# Mutating a minibinder against a Pontibacter STAS/SEC14 protein

The target is a STAS/SEC14 domain-containing protein from Pontibacter qinzhouensis, possibly one domain of the full protein.

Target sequence: MAYLHSTLTRPANMLLHINNVIQMRYSASADVLTVKWPDVRGVAVPELRYAFEMMGDVLRHYDIKKLLIDSSSNATEIVPTAYLQLMEELLGTFTATRLQKVARLSASNSAKEAILTFYTSLVAGKKLKGILFSNFYVKKEAITWLTNN

The binder is a helical miniprotein of 92 residues.

Starting design: PRSARELARELRKEFSPEEASALIRSLKRLLAERGFPPASSSSGRARSARQKRGVRRLLARQSGSGSAGSRQLRELIEQADAILDVVYAYDQ

Predicted structure:
Amino acid sequence: MAYLHSTLTRPANMLLHINNVIQMRYSASADVLTVKWPDVRGVAVPELRYAFEMMGDVLRHYDIKKLLIDSSSNATEIVPTAYLQLMEELLGTFTATRLQKVARLSASNSAKEAILTFYTSLVAGKKLKGILFSNFYVKKEAITWLTNN
Amino acid sequence: PRSARELARELRKEFSPEEASALIRSLKRLLAERGFPPASSSSGRARSARQKRGVRRLLARQSGSGSAGSRQLRELIEQADAILDVVYAYDQ
């Protein structure tokens, strides 16, 4: 269970939200929200949409400026059209937040991931106006990029 | 970086035909919306090279940082030409 109000007034990493779909952690020292991306296999589209709406609520409530999307554990075999549409919708909502930078942490450097990285970069270029986006394979490099202006 | 042939082979191994088609259709749509539509046929190699350069410039601009993300960005840019070859050749 997340303590939305308490994390803005307290130091240290906080688990803001966790359920069967999405886990969000805030690092006060880095000022970065990390979202562990769901394995979308077996998750119904309405459940994904709800989780993404909760992410939007957290981004706005905590005035998050730096976001790390952690897809490093995802081994998804599925790229359904509904998921692609949902991703575009989600990224489109980020312009109504105070986000400045979004980093995506990739699962591996496979052919599948290279194509997905290309896809997400095109979507980001379309949807993240005024927000910088970059993809990484190494978490420390992503955090360094996010915290460097 | 992987060749277009390697990418196409891996795409067919790692995605079902339905998944691959959906991804390719979405890529074609996104590219067309950004001013990079596929040619109506396999002709137009000069146009394709110009589109590849344009896509590479697009990818380079979105991170805003040249040094901190340059390794990952360079890898994506190096792979982009082969990915475009796969996208433009897939179910023309």

The site centers on the target helix running from A111 to K126, together with the neighboring strand and loop from L132 to Y137. All structures and effects described here are computed, and none has been measured. Every mutation is in the binder, and each mutant is compared with the baseline, the best design up to that point.

## L58W+E75D

With L58W+E75D, predicted binding is stronger. In helix 3, L58 only grazes target L122, whereas the larger tryptophan rests against it. In helix 4, the shorter aspartate forms a hydrogen bond to target Y137, which E75 hardly reaches. Either gain could outweigh the loss of binder E19's contact with target I78. Both mutations enter the baseline.

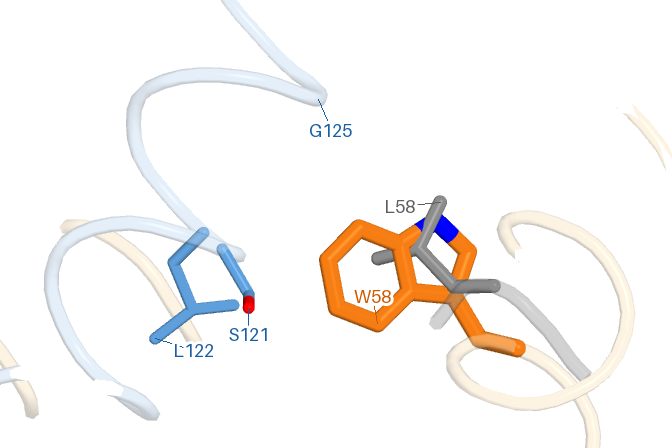
L58W beside target S121, L122 and G125, with the old side chain gray, the new one orange and target residues blue. Dashes in these pictures mark polar contacts in a single prediction; the text counts only contacts that most of the models share.

## R71E+I83P

R71E+I83P is predicted to bind far worse, and no reliable complex emerges. In the baseline, R71 forms a salt bridge with target E141 and I83 lies against target F118, both from helix 4. Charge reversal could repel E141 and proline could disrupt the helix, but the effects cannot be separated.

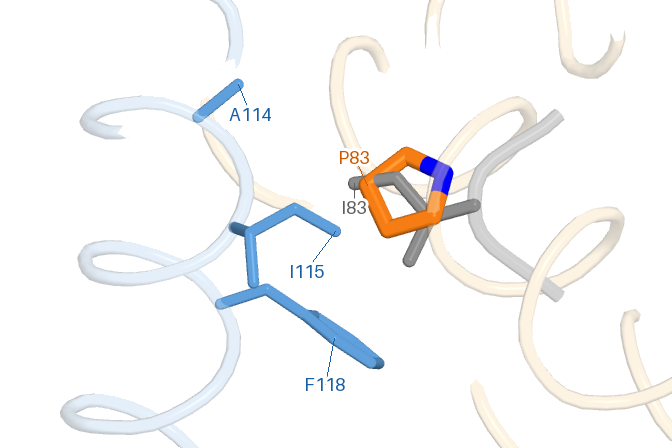
I83P with target A114, I115 and F118.

## S67D+L76E+Q79E

The calculation strongly disfavors S67D+L76E+Q79E. Loop residue 67 loses its contact with target W145, while position 79 stays marginal to A114. L76 had covered target T117 and F118, but glutamate only brushes N135, and binder V55 and L59 also leave F118. Putting a charge into this hydrophobic cluster is a likely cost.

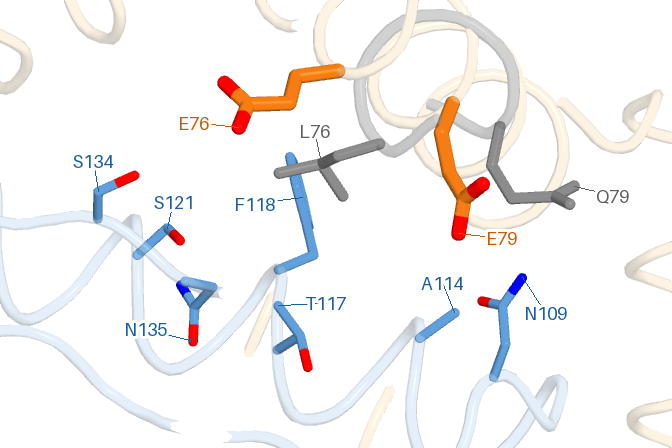
L76E and Q79E near target A114, T117, F118 and N135.

## L27H+E33D+R34K

The modelled interaction gets much weaker with L27H+E33D+R34K, all in helix 2. The more polar histidine keeps leucine's contact with target Y119 but loses F118. D33 preserves the salt bridge to target K126, while K34 drops arginine's hydrogen bond to the G125 backbone. The lost contacts make positions 27 and 34 the likelier causes.

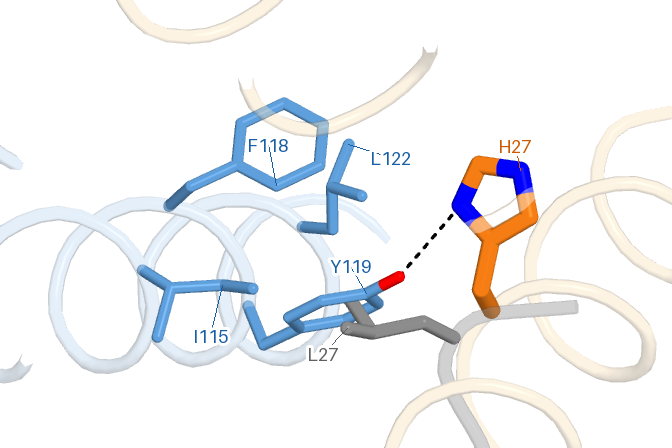
L27H among target I115, F118, Y119 and L122.

## L30M+A80Y

L30M+A80Y is predicted to be very damaging. Yet methionine in helix 2 retains target Y119 and L122 and adds V123. In helix 4, where alanine scarcely meets F118, tyrosine contacts target T117, F118 and S121 and hydrogen-bonds to S121. These gains do not explain the result. The added bulk may displace helix 2, since binder L23 leaves Y119 and R29 loses its salt bridge to target E88.

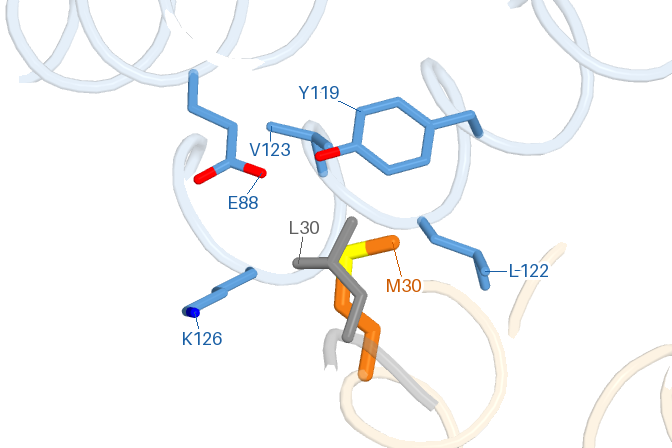
L30M with target E88, Y119, L122, V123 and K126.

## E33V+I83L

Predicted binding is far weaker for E33V+I83L, which has no dependable bound model. Valine cannot reproduce E33's salt bridge to target K126, and leucine changes the branching of a side chain that sits on target F118. Even that conservative swap may matter, though it is not tested alone.

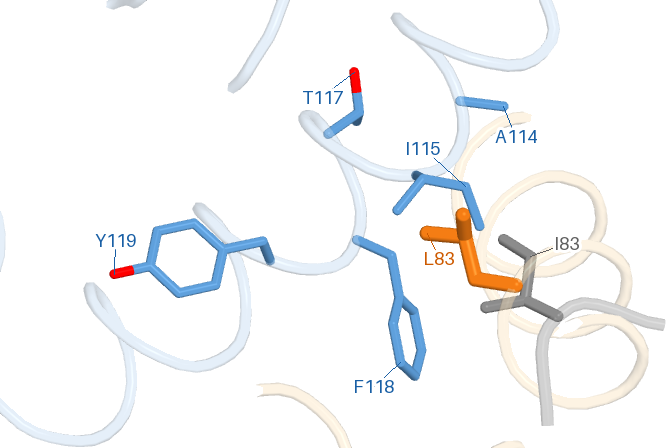
I83L, laid onto the baseline's pose, near target A114, I115, F118 and Y119.

## L23M+Q72S+I83V

L23M+Q72S+I83V is predicted to bind worse. M23 in helix 2 keeps target Y119, V83 keeps F118, and both add I115. At the start of helix 4, serine gives up glutamine's hydrogen bonds to target S106 and T117 and its packing against T117, N135 and Y137. It still touches F136, and bonds instead to E141 and the Y137 backbone. Binder L76 also loses T117. These mixed changes single out no cause.

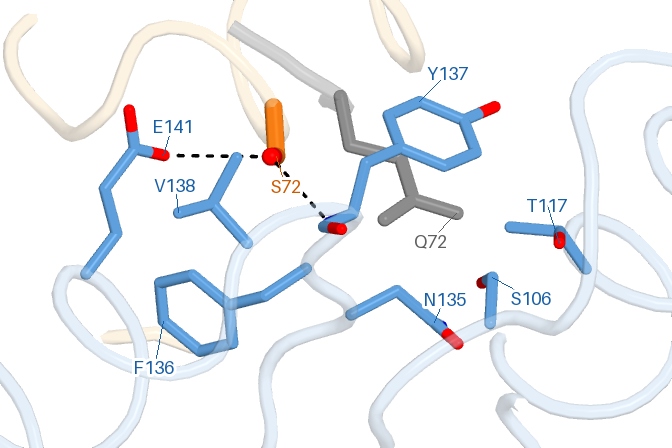
Q72S with target S106, T117, N135, F136, Y137 and E141.

## F15Y+I83H

F15Y+I83H is heavily disfavored by the calculation, and the binder cannot be placed with confidence. Baseline F15, in the loop after helix 1, lies against target K112 and L116, and I83 against F118. Both mutations bring polar groups into largely nonpolar contacts, which may be the problem.

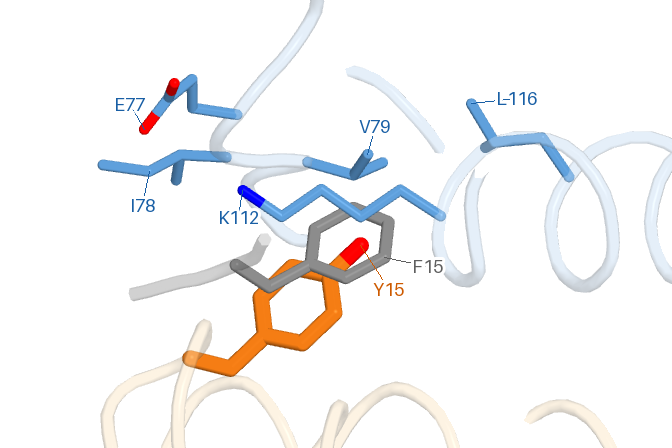
F15Y near target I78, V79, K112 and L116.

## V55H+S67I

For V55H+S67I, the modelled interaction gets much weaker. Histidine in helix 3 loses valine's contact with target F118, and isoleucine loses serine's contact with W145. The binder shifts, and its L23 leaves target Y119. Both replacements are larger, so poor fit is a plausible explanation.

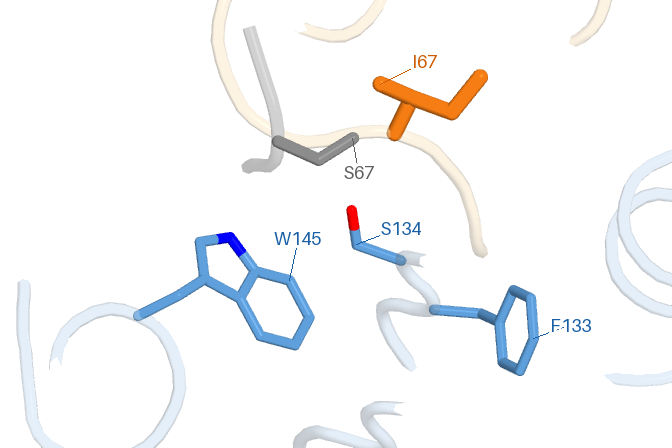
S67I with target F133, S134 and W145.

## R2Q+E10T

R2Q+E10T is predicted to be tolerated, with essentially no change. Near the N terminus, glutamine keeps target A111 but loses arginine's contact with S110 and hydrogen bond to the N109 backbone. T10 in helix 1 keeps A111 and adds K112. This edge may be permissive, or gains may cancel losses. Neither mutation is retained.

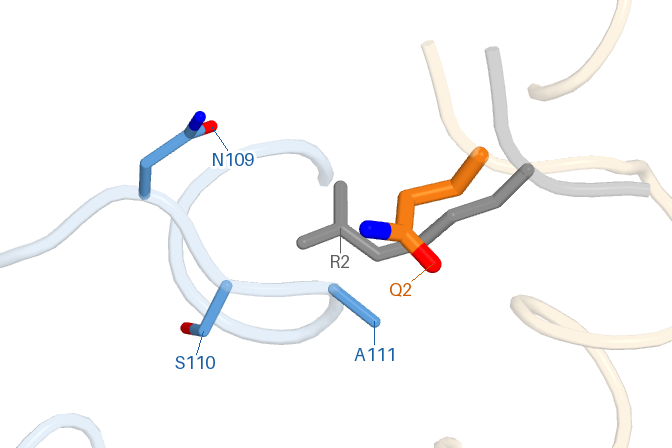
R2Q beside target N109, S110 and A111.

## R25E+E33Q+R71Q

R25E+E33Q+R71Q makes predicted binding much weaker. In helix 2, position 25 loses a marginal contact with target T81, and Q33 replaces the K126 salt bridge with a neutral hydrogen bond and packing. Q71 loses the salt bridge to target E141, and binder L11 leaves I115. Removing the charge pairs probably contributes.

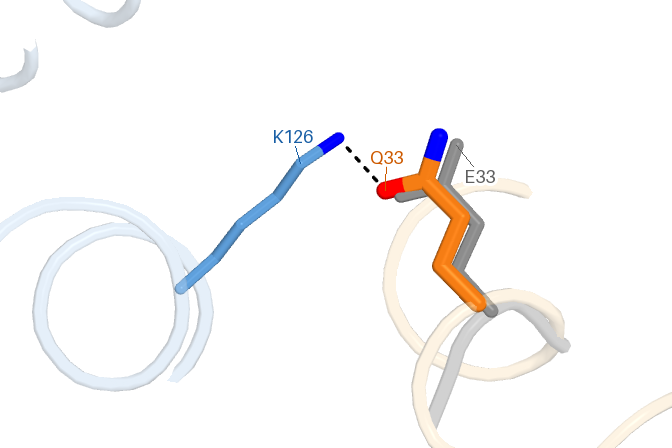
E33Q beside target K126.

## R29W+R34K+D75E

The calculation disfavors R29W+R34K+D75E. Tryptophan in helix 2 packs against target K126 and removes a like-charge pairing with it, but sacrifices R29's salt bridge to E88. K34 again misses the G125 backbone, and reverting to E75 loses the Y137 hydrogen bond. The new packing apparently cannot make up for these polar contacts.

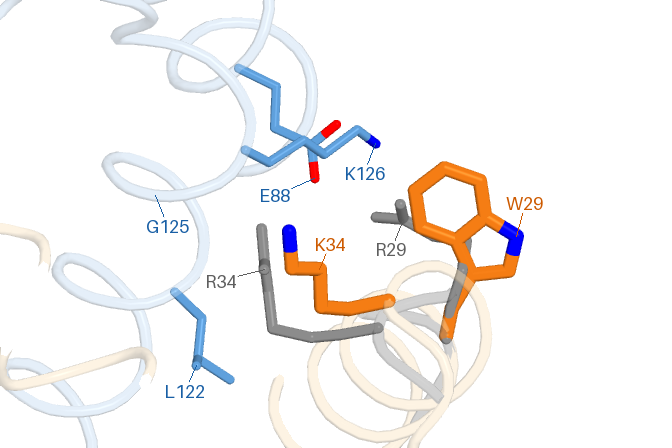
R29W and R34K with target E88, L122, G125 and K126.

## L11A+L31Q

L11A+L31Q is predicted to be severely damaging, and yields no trustworthy pose. In the baseline, L11 in helix 1 touches target I115, while L31 in helix 2 touches F118 and L122. Shortening one and making the other polar probably erodes the hydrophobic interface, and perhaps the binder's own core.

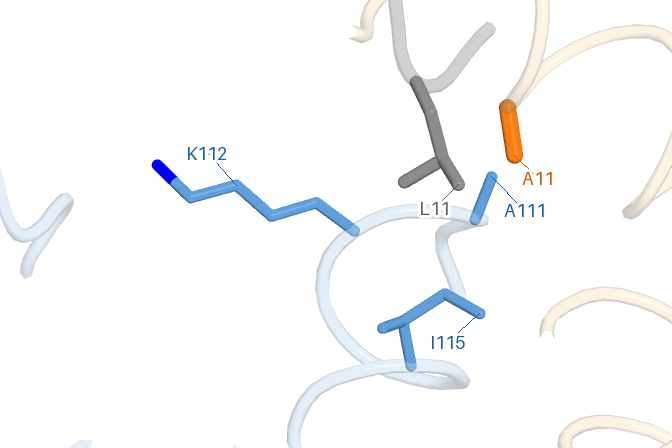
L11A, laid onto the baseline's pose, near target A111, K112 and I115.

## G66A+Q72A

G66A+Q72A is predicted to bind better. Loop position 66 has no persistent target contact with either residue, although alanine may stiffen the loop. A72 gives up glutamine's interactions with target S106 and T117 but, unlike the earlier serine, keeps its packing against N135, F136 and Y137. A small nonpolar group may suit this surface, and the lost hydrogen bonds appear dispensable. Elsewhere, binder L7 gains target I115, E19 regains I78 and L30 reaches K126. This mutant becomes the baseline.

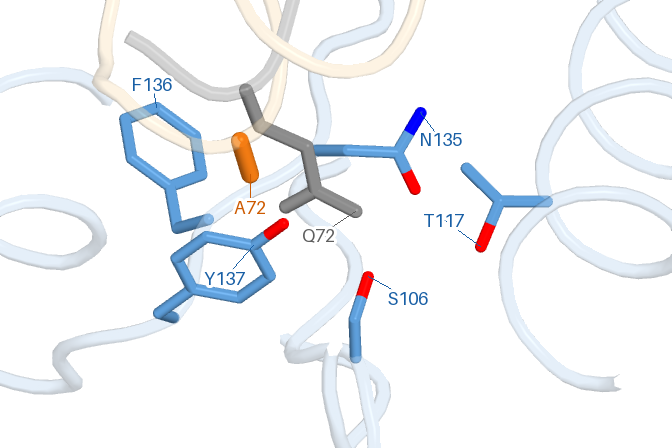
Q72A with target S106, T117, N135, F136 and Y137.

## Q62P+Q79Y

Predicted binding is weaker with Q62P+Q79Y. Q62 in helix 3 hydrogen-bonds to the backbone of target S121 and pairs its own backbone with that of F133. Proline, which has no backbone NH and distorts helices, makes neither bond. Y79 fits more closely against target A114 than glutamine does, but this seems insufficient compensation.

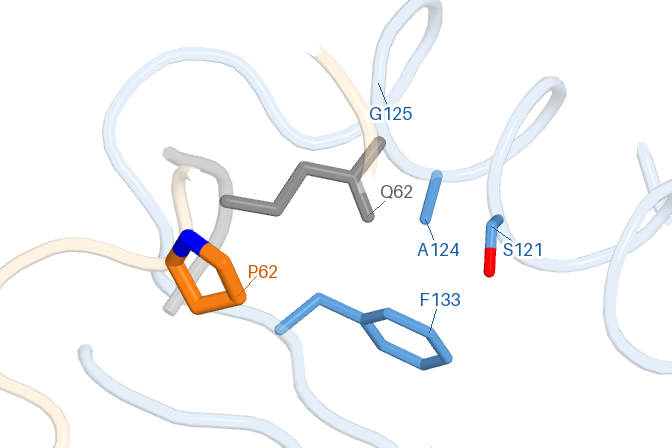
Q62P near target S121, A124, G125 and F133.

## L27I+L73E+A89S

L27I+L73E+A89S is predicted to be advantageous. Isoleucine preserves leucine's contacts with target F118, Y119 and L122, and position 89 in helix 4 stays clear of the target. Earlier in that helix, L73 barely reaches target S134 and N135, whereas glutamate lies against S134 and hydrogen-bonds to both the backbone and side chain of N135. Matching this polar strand is the most evident gain, though binder F15, S26 and L59 also add contacts. All three mutations are kept.

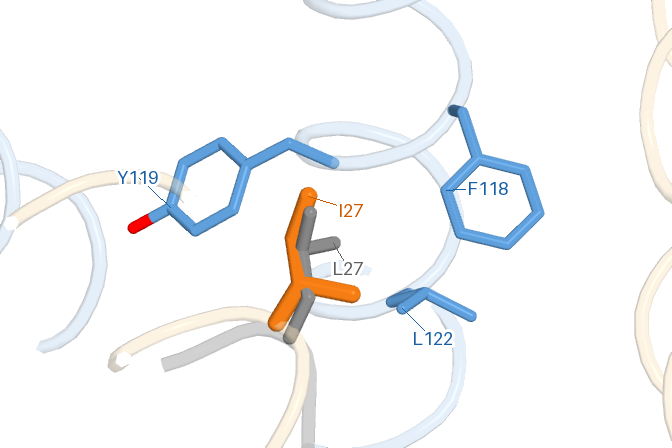
L27I against target F118, Y119 and L122.

## The resulting design

The best design overall carries L27I+L58W+G66A+Q72A+L73E+D75 in place of E75, together with A89S. It is predicted to bind far better than the starting design, with a confidently modelled interface.

Final sequence: PRSARELARELRKEFSPEEASALIRSIKRLLAERGFPPASSSSGRARSARQKRGVRRWLARQSGSASAGSRAERDLIEQADAILDVVYSYDQ

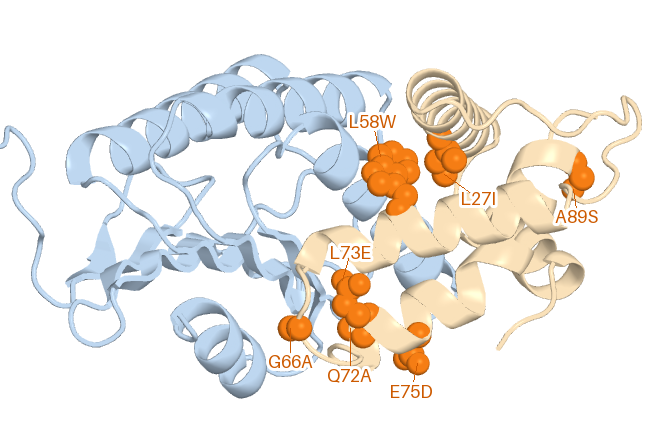
The final complex, with the target pale blue, the binder pale orange and side chains that differ from the start as orange spheres.

## What this target wants from a binder

The predictions favor a hydrophobic center, although grouped mutations leave individual contributions uncertain. Binder I27, V55, L59, L76, A80, I83 and L84 surround target F118. L7 and L11 cover I115, L23 and L30 meet Y119, and L31 and the large W58 rest on L122. These positions appear to want nonpolar side chains of fitting shape, and every mutant that replaces I83 is disfavored.

Along target F133 to Y137, the predictions favor alanine at binder position 72, hydrogen-bonding carboxylates at 73 and 75, and an intact backbone pairing at 62. At the rim, they favor keeping binder R29 opposite target E88 and E33 opposite K126. Mutants replacing S67, R34 or R71 are also disfavored, while positions 2 and 10 look more forgiving.

The calculations argue against polar or charged groups in the hydrophobic center, proline in the contacting helices, and probably extra bulk at position 80. More contacts alone do not guarantee stronger predicted binding.